The target was an SDR family NAD(P)-dependent oxidoreductase from Flavobacteriales, or possibly one domain of it. The binding site lay near the C-terminus of this sequence, on a mostly helical surface rich in leucine, isoleucine and phenylalanine.

Target sequence: MKNTHVVLITGASSGIGLATGQYLINRGFTVVGTSRTPSKYPNHPFPLIYMDVLDQSSVKIAIDTLVSDYHHVDVLINNAGMGMAGAVEELQMEPFDKVFNTNLKGPIFVTQHVLKHMHKQGFGKIINVASLAGDNGLPFRSVYSASKAALRRITESLRLELRHTPIQCTTLSPGSIQTAIAASRFYAPLKEDSVYFNQYKNALSDMDAHVNNGIQPIKVAKKIEKIILKSKLKPHYSVGPLLEILSPIIKFFLPQRIYENLLASFYNLK

Starting minibinder, 69 residues: MDDMTDEEALDEFDKFKKELKEKFKNFPEVERTFFKGGNKGVDLIQLQKLFGKERGKELYEKFVERRKK

A model of the two together, with the target as the first chain:
């Protein structure tokens, strides 16, 4: 039995967060998860505490509670997030703000509070869960792609700032994962008079077809364990189907217009 | 990935190469870049991305031999 780290996972009631927490518990880690609604999960396989990443006082309270109960936090996994679908022309700004606040500002708020403790501890690892969707402007997923790209850039800046400290951070970019995650996504309405109607309808159908080519969530959890156990963290990690993992290399070796045509073909935009 | 035998890893990489070729068969640039002799080392870079620098190189050498026979 490995006597190991205290791991905090944001957004841990479902999906990747739940799978990761359950896997790590079974591997002997101490895991605490967060949820906006912990009372909905009375039989959750590891402790859930209340946190809304959009509410800084809830973040402070949750982290202070964790440190009071467990005395340190060795690993932070910023996993809470939400998606958004719709044509750029038809985006609504309130959902846009909510996505950016959840996917970008939320991890920053949590990280700011956790770092104060990690500096005192003299160690810590932060894993920001981004997405391979953040590698490109994907059709009808512009805000999600942009938010996950922004998270990667912030993480790169933080790596440089922490360079001379014992604290490390990285991003993990999952590709397609077999989960029932659509409940955390905002959808711009389908409008029959939109010039985008047919392409957006097709894009929604592809998204809702749920990851026939996706990997199981346990594979993400296993990747996270490997990252946690490394002495030196790489700037980026990915996990997913091989075509998706290798897409940055495919992009690198093709003219941009050709790669754009591959994306159009892959997402049925002909 | 780390859990795969070399044969399993090479089978998965073959499967990826076949999928890439089939999905994008109407794009001559894909054929020229990834399947003709235009960009040696692309397979090496891909295998090293998947399996790390040392194991990726070993797998690349085996992949090259497998394609000859």

All structures and outcomes described here were computed, so they express how good an interface was predicted to be and rest on no experiment.

In the starting model, binder helix 1 placed Phe16 against target Leu242, Leu243, Leu246 and Ile250. Helix 2 and the loop before it covered the target from Ile250 to Ser265, while helix 3 lay along target Leu242, Leu246, Ile249 and Phe253. Binder Asp2 formed a salt bridge with target Lys226. Each round mutated the incumbent, meaning the best design so far, and was judged against it.

Round 1 changed glutamate 29 to lysine and was predicted to be strongly deleterious. Glu29, in binder helix 2, had rested against target Ile258, and the mutant could not be placed on the target with confidence. Charge reversal may have been responsible, although a contact with an uncharged isoleucine does not explain such sensitivity. The starting design remained the incumbent.

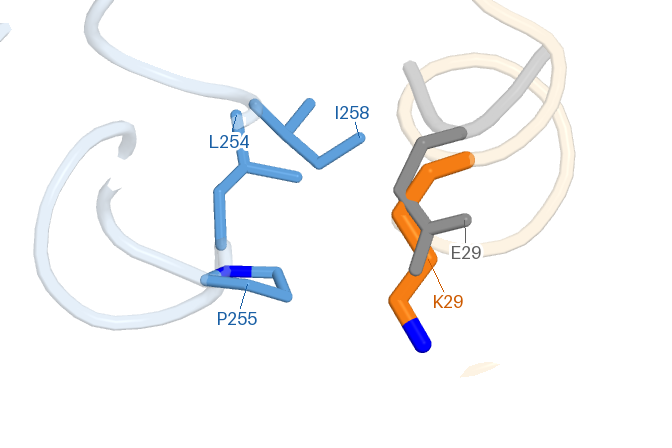
Glutamate 29 to lysine, with the old side chain in gray, the new one in orange, and target Leu254, Pro255 and Ile258 in blue. In every panel, a dashed line is a polar contact in that particular model; the text follows the consensus of the predictions, so the two can differ.

Round 2 combined phenylalanine 34 to methionine with lysine 49 to arginine, and predicted affinity was far lower. Binder Phe34 had met target Ile250, Phe253 and Leu254, while Lys49 in helix 3 had lain across target Leu246 and Ile249. No reliable complex emerged. Losing a rigid ring from a hydrophobic patch was a plausible cause, but neither mutation was tested alone, and both were dropped.

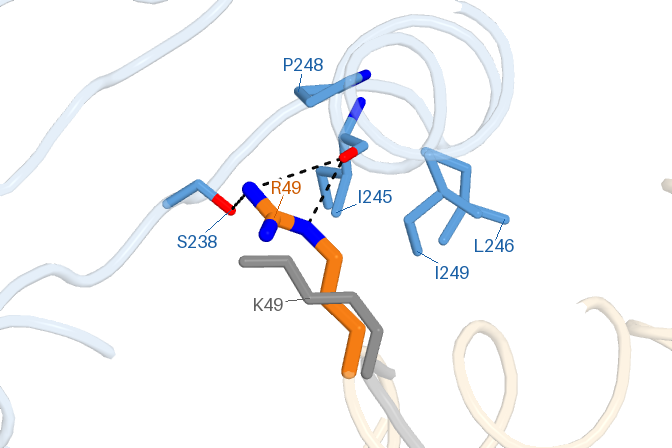
Lysine 49 to arginine, shown with target Ile245, Leu246, Pro248 and Ile249.

In round 3, lysine 23 to valine underperformed badly in silico and was discarded. This helix 1 position exchanged its contact with target Leu243 for one with Phe266, and binder Leu20 settled against target Ile250. The new contacts evidently did not compensate, perhaps because valine lacks the reach of lysine and is less suited to a helix.

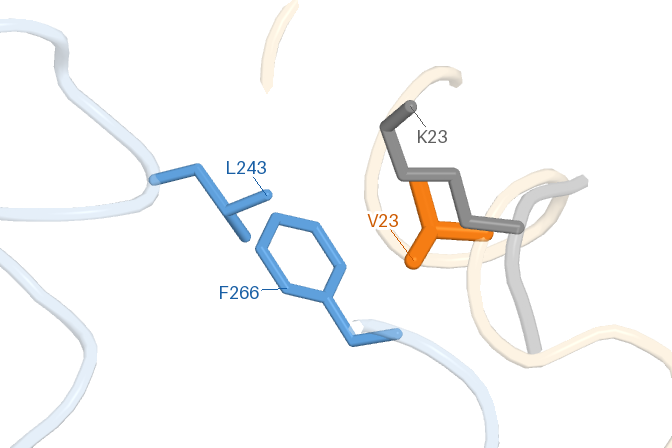
Lysine 23 to valine, beside target Leu243 and Phe266.

Round 4 paired leucine 20 to isoleucine with phenylalanine 24 to tyrosine, a combination predicted to be highly deleterious. In binder helix 1, Leu20 had only grazed target Leu243 and Ile250, and Phe24 had leaned on target Leu262. The mutant's binding mode was uncertain. Either branching next to the helix backbone or a hydroxyl in nonpolar surroundings could have been costly, and neither mutation was kept.

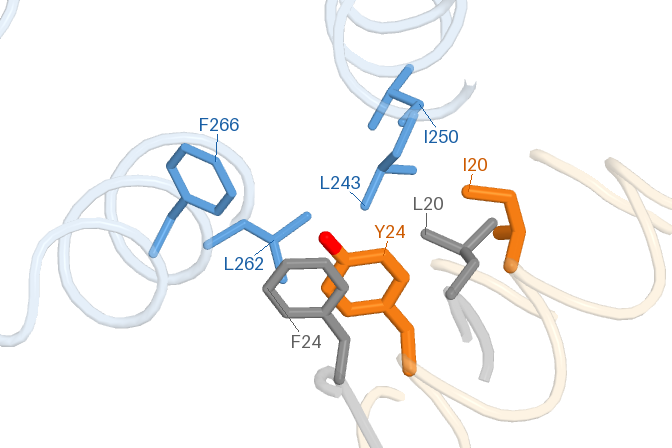
Phenylalanine 24 to tyrosine and leucine 20 to isoleucine, with target Leu243, Ile250, Leu262 and Phe266.

Round 5 took phenylalanine 16 to tryptophan, and predicted affinity fell sharply. Binder Phe16 had nestled among target Leu242, Leu243, Leu246 and Ile250, whereas the mutant found no convincing position on the target. Since both residues are aromatic, the likely problem was the size or shape of the indole. The starting design stayed in place.

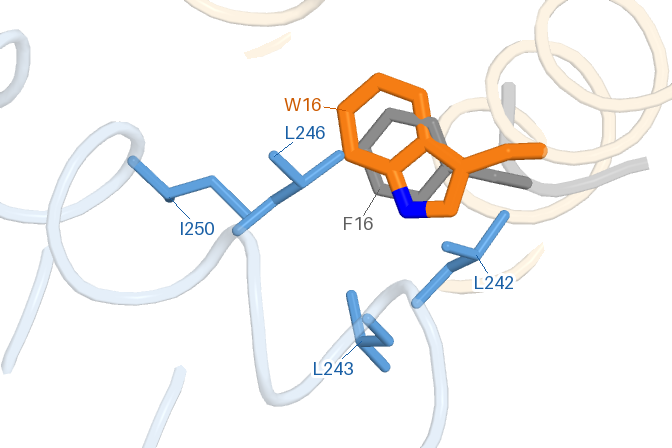
Phenylalanine 16 to tryptophan, among target Leu242, Leu243, Leu246 and Ile250.

Round 6 introduced lysine 23 to arginine and glycine 41 to proline, and the pair outperformed the incumbent in silico. Binder Arg23 kept the contact with target Leu243 and also reached Phe266, whereas valine had traded one for the other. Arginine's long chain and flat, charged tip generally suit an aromatic neighbor. Position 41 made no lasting target contact before or after, though proline may have stiffened the start of helix 3. The credit could not be divided, and both were carried forward.

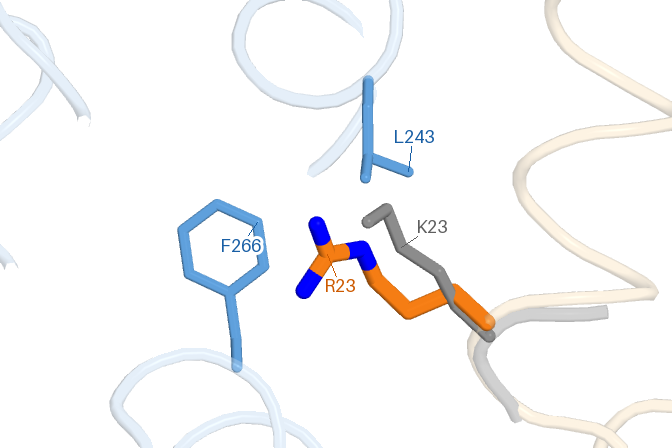
Lysine 23 to arginine, beside target Leu243 and Phe266.

In round 7, valine 30 to phenylalanine and leucine 50 to histidine gave much lower predicted affinity. Binder Val30 had touched target Leu262, and binder Leu50 had covered target Leu242 and Leu246. The new complex could not be modelled reliably. Crowding at position 30, a polar ring facing leucines at position 50, or both may have been to blame. The incumbent was unchanged.

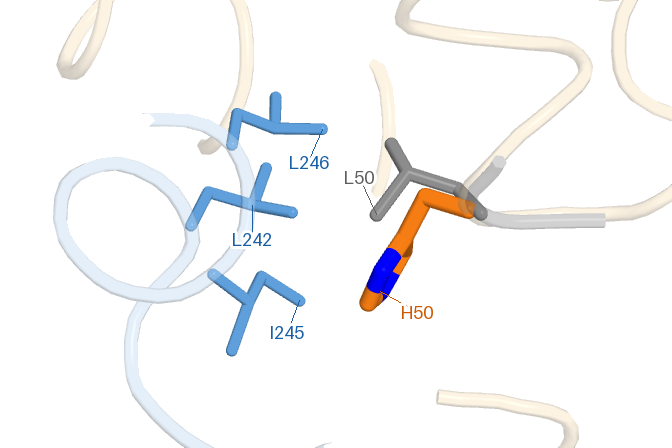
Leucine 50 to histidine, with target Leu242, Ile245 and Leu246.

Round 8 changed leucine 20 to tryptophan and isoleucine 45 to histidine, and the design underperformed by a wide margin in silico. In the incumbent, Leu20 met target Ile250, and Ile45 sat against target Ile249 and Phe253. The mutant had no trustworthy placement and was set aside. Tryptophan may have been too bulky, or histidine too polar for this greasy surface.

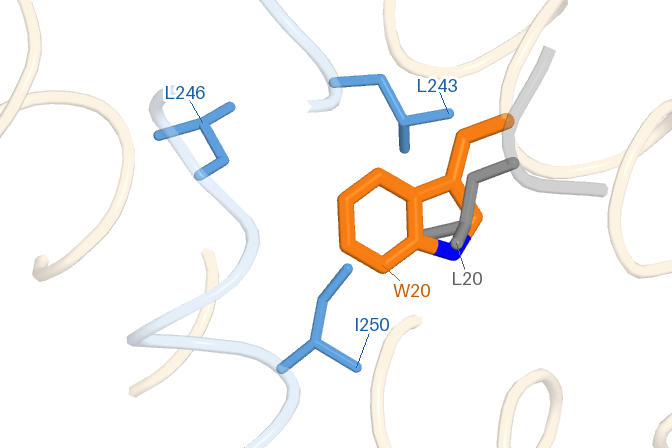
Leucine 20 to tryptophan, with target Leu243, Leu246 and Ile250.

Round 9 brought leucine 20 to phenylalanine and lysine 49 to tyrosine, which together were predicted to be beneficial. Binder Phe20 engaged target Leu243 as well as Ile250, while binder Glu19 lost touch with Leu243. Position 49 kept target Ile249 and shifted from Leu246 to Ile245. Either ring could have helped by covering more nonpolar surface, and both joined Arg23 and Pro41 in the new incumbent.

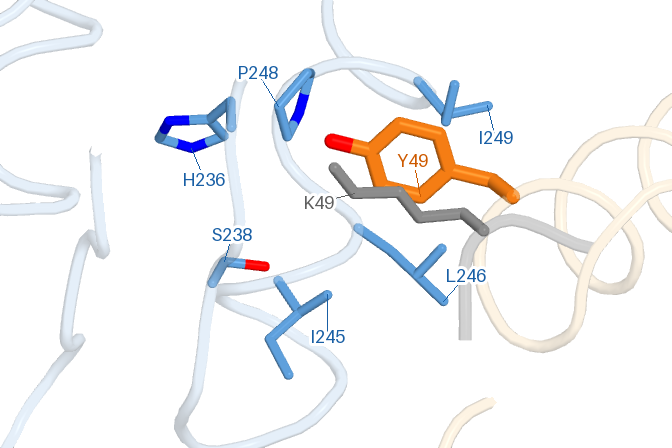
Lysine 49 to tyrosine, shown with target Ile245, Leu246, Pro248 and Ile249.

In round 10, lysine 62 to arginine was predicted to be neutral. Neither side chain made a persistent target contact from this position in binder helix 4, and the positive charge was conserved, which probably explains the lack of effect. Lys62 was retained.

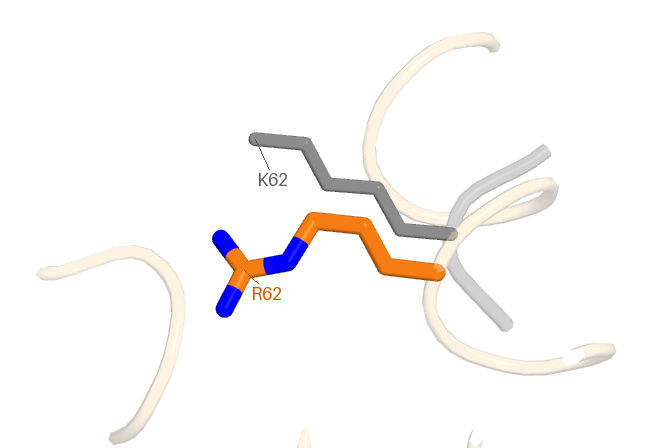
Lysine 62 to arginine, with no target residue near enough to be drawn.

Round 11 combined threonine 33 to isoleucine with isoleucine 45 to valine and left predicted affinity about the same. Thr33 in binder helix 2 had rested on target Phe253, whereas isoleucine merely brushed Phe253 and Leu254. Binder Val45 preserved the contacts with target Ile249 and Phe253, suggesting that a smaller hydrophobic residue could serve there. Neither mutation was adopted.

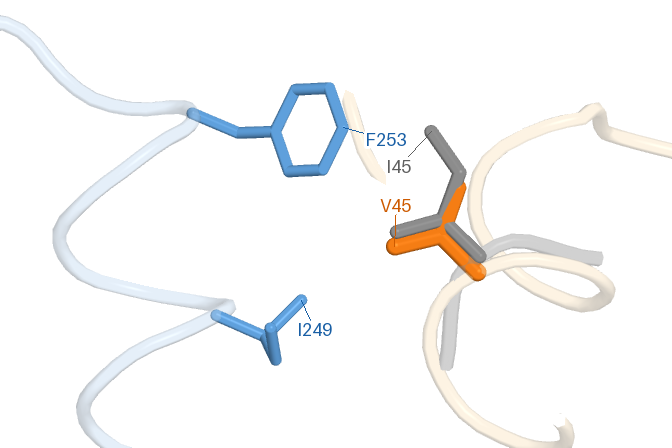
Isoleucine 45 to valine, beside target Ile249 and Phe253.

Round 12, glutamine 46 to serine with glutamate 58 to lysine, roughly matched the incumbent in silico. In binder helix 3, the shorter Ser46 still met target Leu246 but no longer reached Ile249, and binder Phe16 drew away from target Ile250. Position 58 in helix 4 had no stable target contact either way. The lost contacts seemed to cost little, but with no gain the incumbent stood.

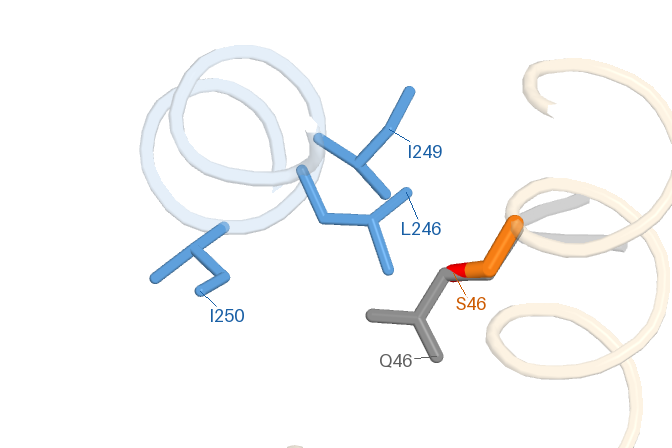
Glutamine 46 to serine, with target Leu246, Ile249 and Ile250.

Round 13 changed tyrosine 49 to arginine and leucine 50 to arginine, and was predicted to be severely deleterious. Position 49 gave up target Ile245 and Ile249 for Leu246, while position 50 lost Leu246 and kept Leu242. Elsewhere, binder Glu12 replaced Met1 against target Leu242, binder Phe16 left target Ile250, and the salt bridge to target Lys226, by then made by binder Asp3, broke. Adjacent positive charges on a hydrophobic face probably unsettled the wider interface, and both mutations were rejected.

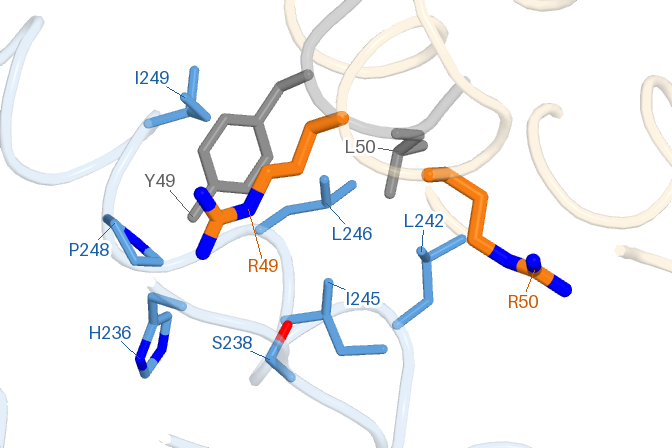
Tyrosine 49 to arginine and leucine 50 to arginine, with target Leu242, Ile245, Leu246 and Ile249.

In round 14, glutamine 46 to methionine raised predicted affinity. Binder Met46 touched target Leu246 and Ile249 just as glutamine had, so the gain probably came from chemistry: a nonpolar chain of similar length suits these aliphatic partners better than an amide that needs hydrogen bonds. Binder Phe16 again lost target Ile250, suggesting that this contact was dispensable. Met46 entered the incumbent.

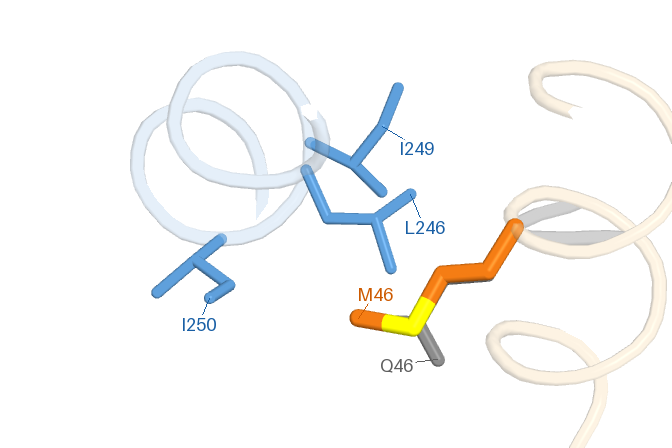
Glutamine 46 to methionine, with target Leu246, Ile249 and Ile250.

Round 15 paired methionine 46 to asparagine with leucine 50 to valine, and the result underperformed in silico. The target partners were unchanged, with Leu246 and Ile249 at binder position 46 and Leu242 and Leu246 at position 50, so the contacts alone did not explain it. The return of an amide or a looser fit from the shorter valine may have mattered. Met46 and Leu50 stayed.

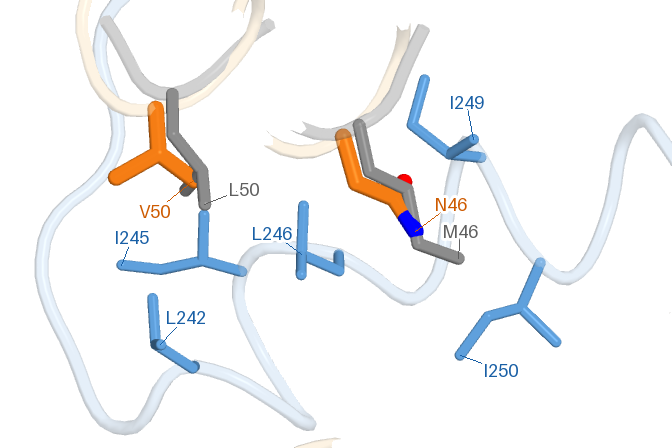
Leucine 50 to valine and methionine 46 to asparagine, with target Leu242, Ile245, Leu246, Ile249 and Ile250.

Round 16 took phenylalanine 27 to tryptophan, and predicted affinity was lower. From the loop between binder helices 1 and 2, Phe27 had spanned target Asn261, Leu262 and Ser265. Tryptophan kept Asn261 and Leu262 but lost Ser265, possibly because the larger ring sat less snugly against the target helix. The mutation was not kept.

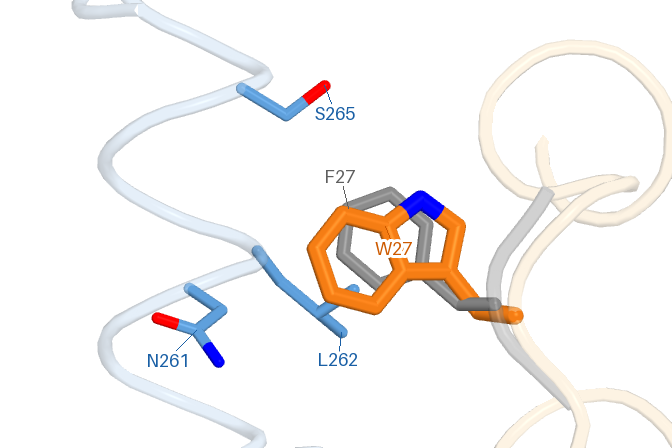
Phenylalanine 27 to tryptophan, beside target Asn261, Leu262 and Ser265.

The best design overall came from round 14 and far outperformed the starting design in silico. Its new residues were Phe20, Arg23, Pro41, Met46 and Tyr49.

Final sequence: MDDMTDEEALDEFDKFKKEFKERFKNFPEVERTFFKGGNKPVDLIMLQYLFGKERGKELYEKFVERRKK

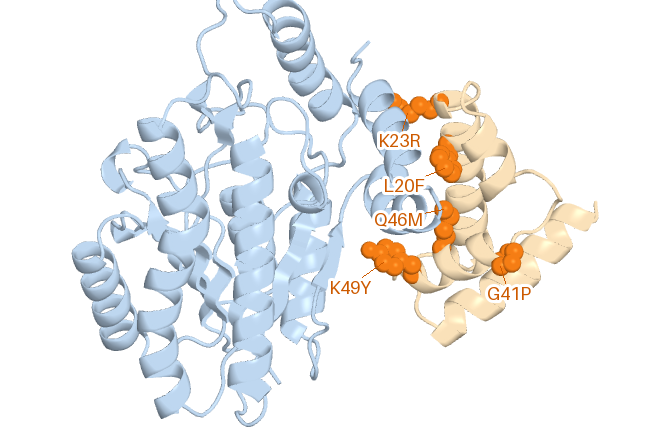
The whole final complex, with the target in pale blue, the binder in pale orange, and side chains that differ from the start as orange spheres.

Overall, the predictions favored a broad hydrophobic binder face with closely fitted side chains. Binder Phe16, Phe20 and Phe34 covered the target stretch from Leu242 to Leu254, while binder Phe24, Phe27 and Val30 gathered around target Leu262. On binder helix 3, the preferred residues were isoleucine or valine at 45, methionine at 46, tyrosine at 49 and leucine at 50. At the edges, the favored design had a long arginine at 23 spanning target Leu243 and Phe266, glutamate at 29, and an aspartate near target Lys226. Only the benefit of Met46 was isolated, since Arg23 arrived with Pro41 and Phe20 with Tyr49.

The predictions argued against tryptophan at binder positions 16 and 27, a short branched residue at 23, and charge reversal at 29. With less certainty, because the mutations came in pairs, they also disfavored polar or charged residues at 45 and 50, arginine at 49, tryptophan at 20, extra bulk at 30, and replacing the phenylalanines at 24 and 34.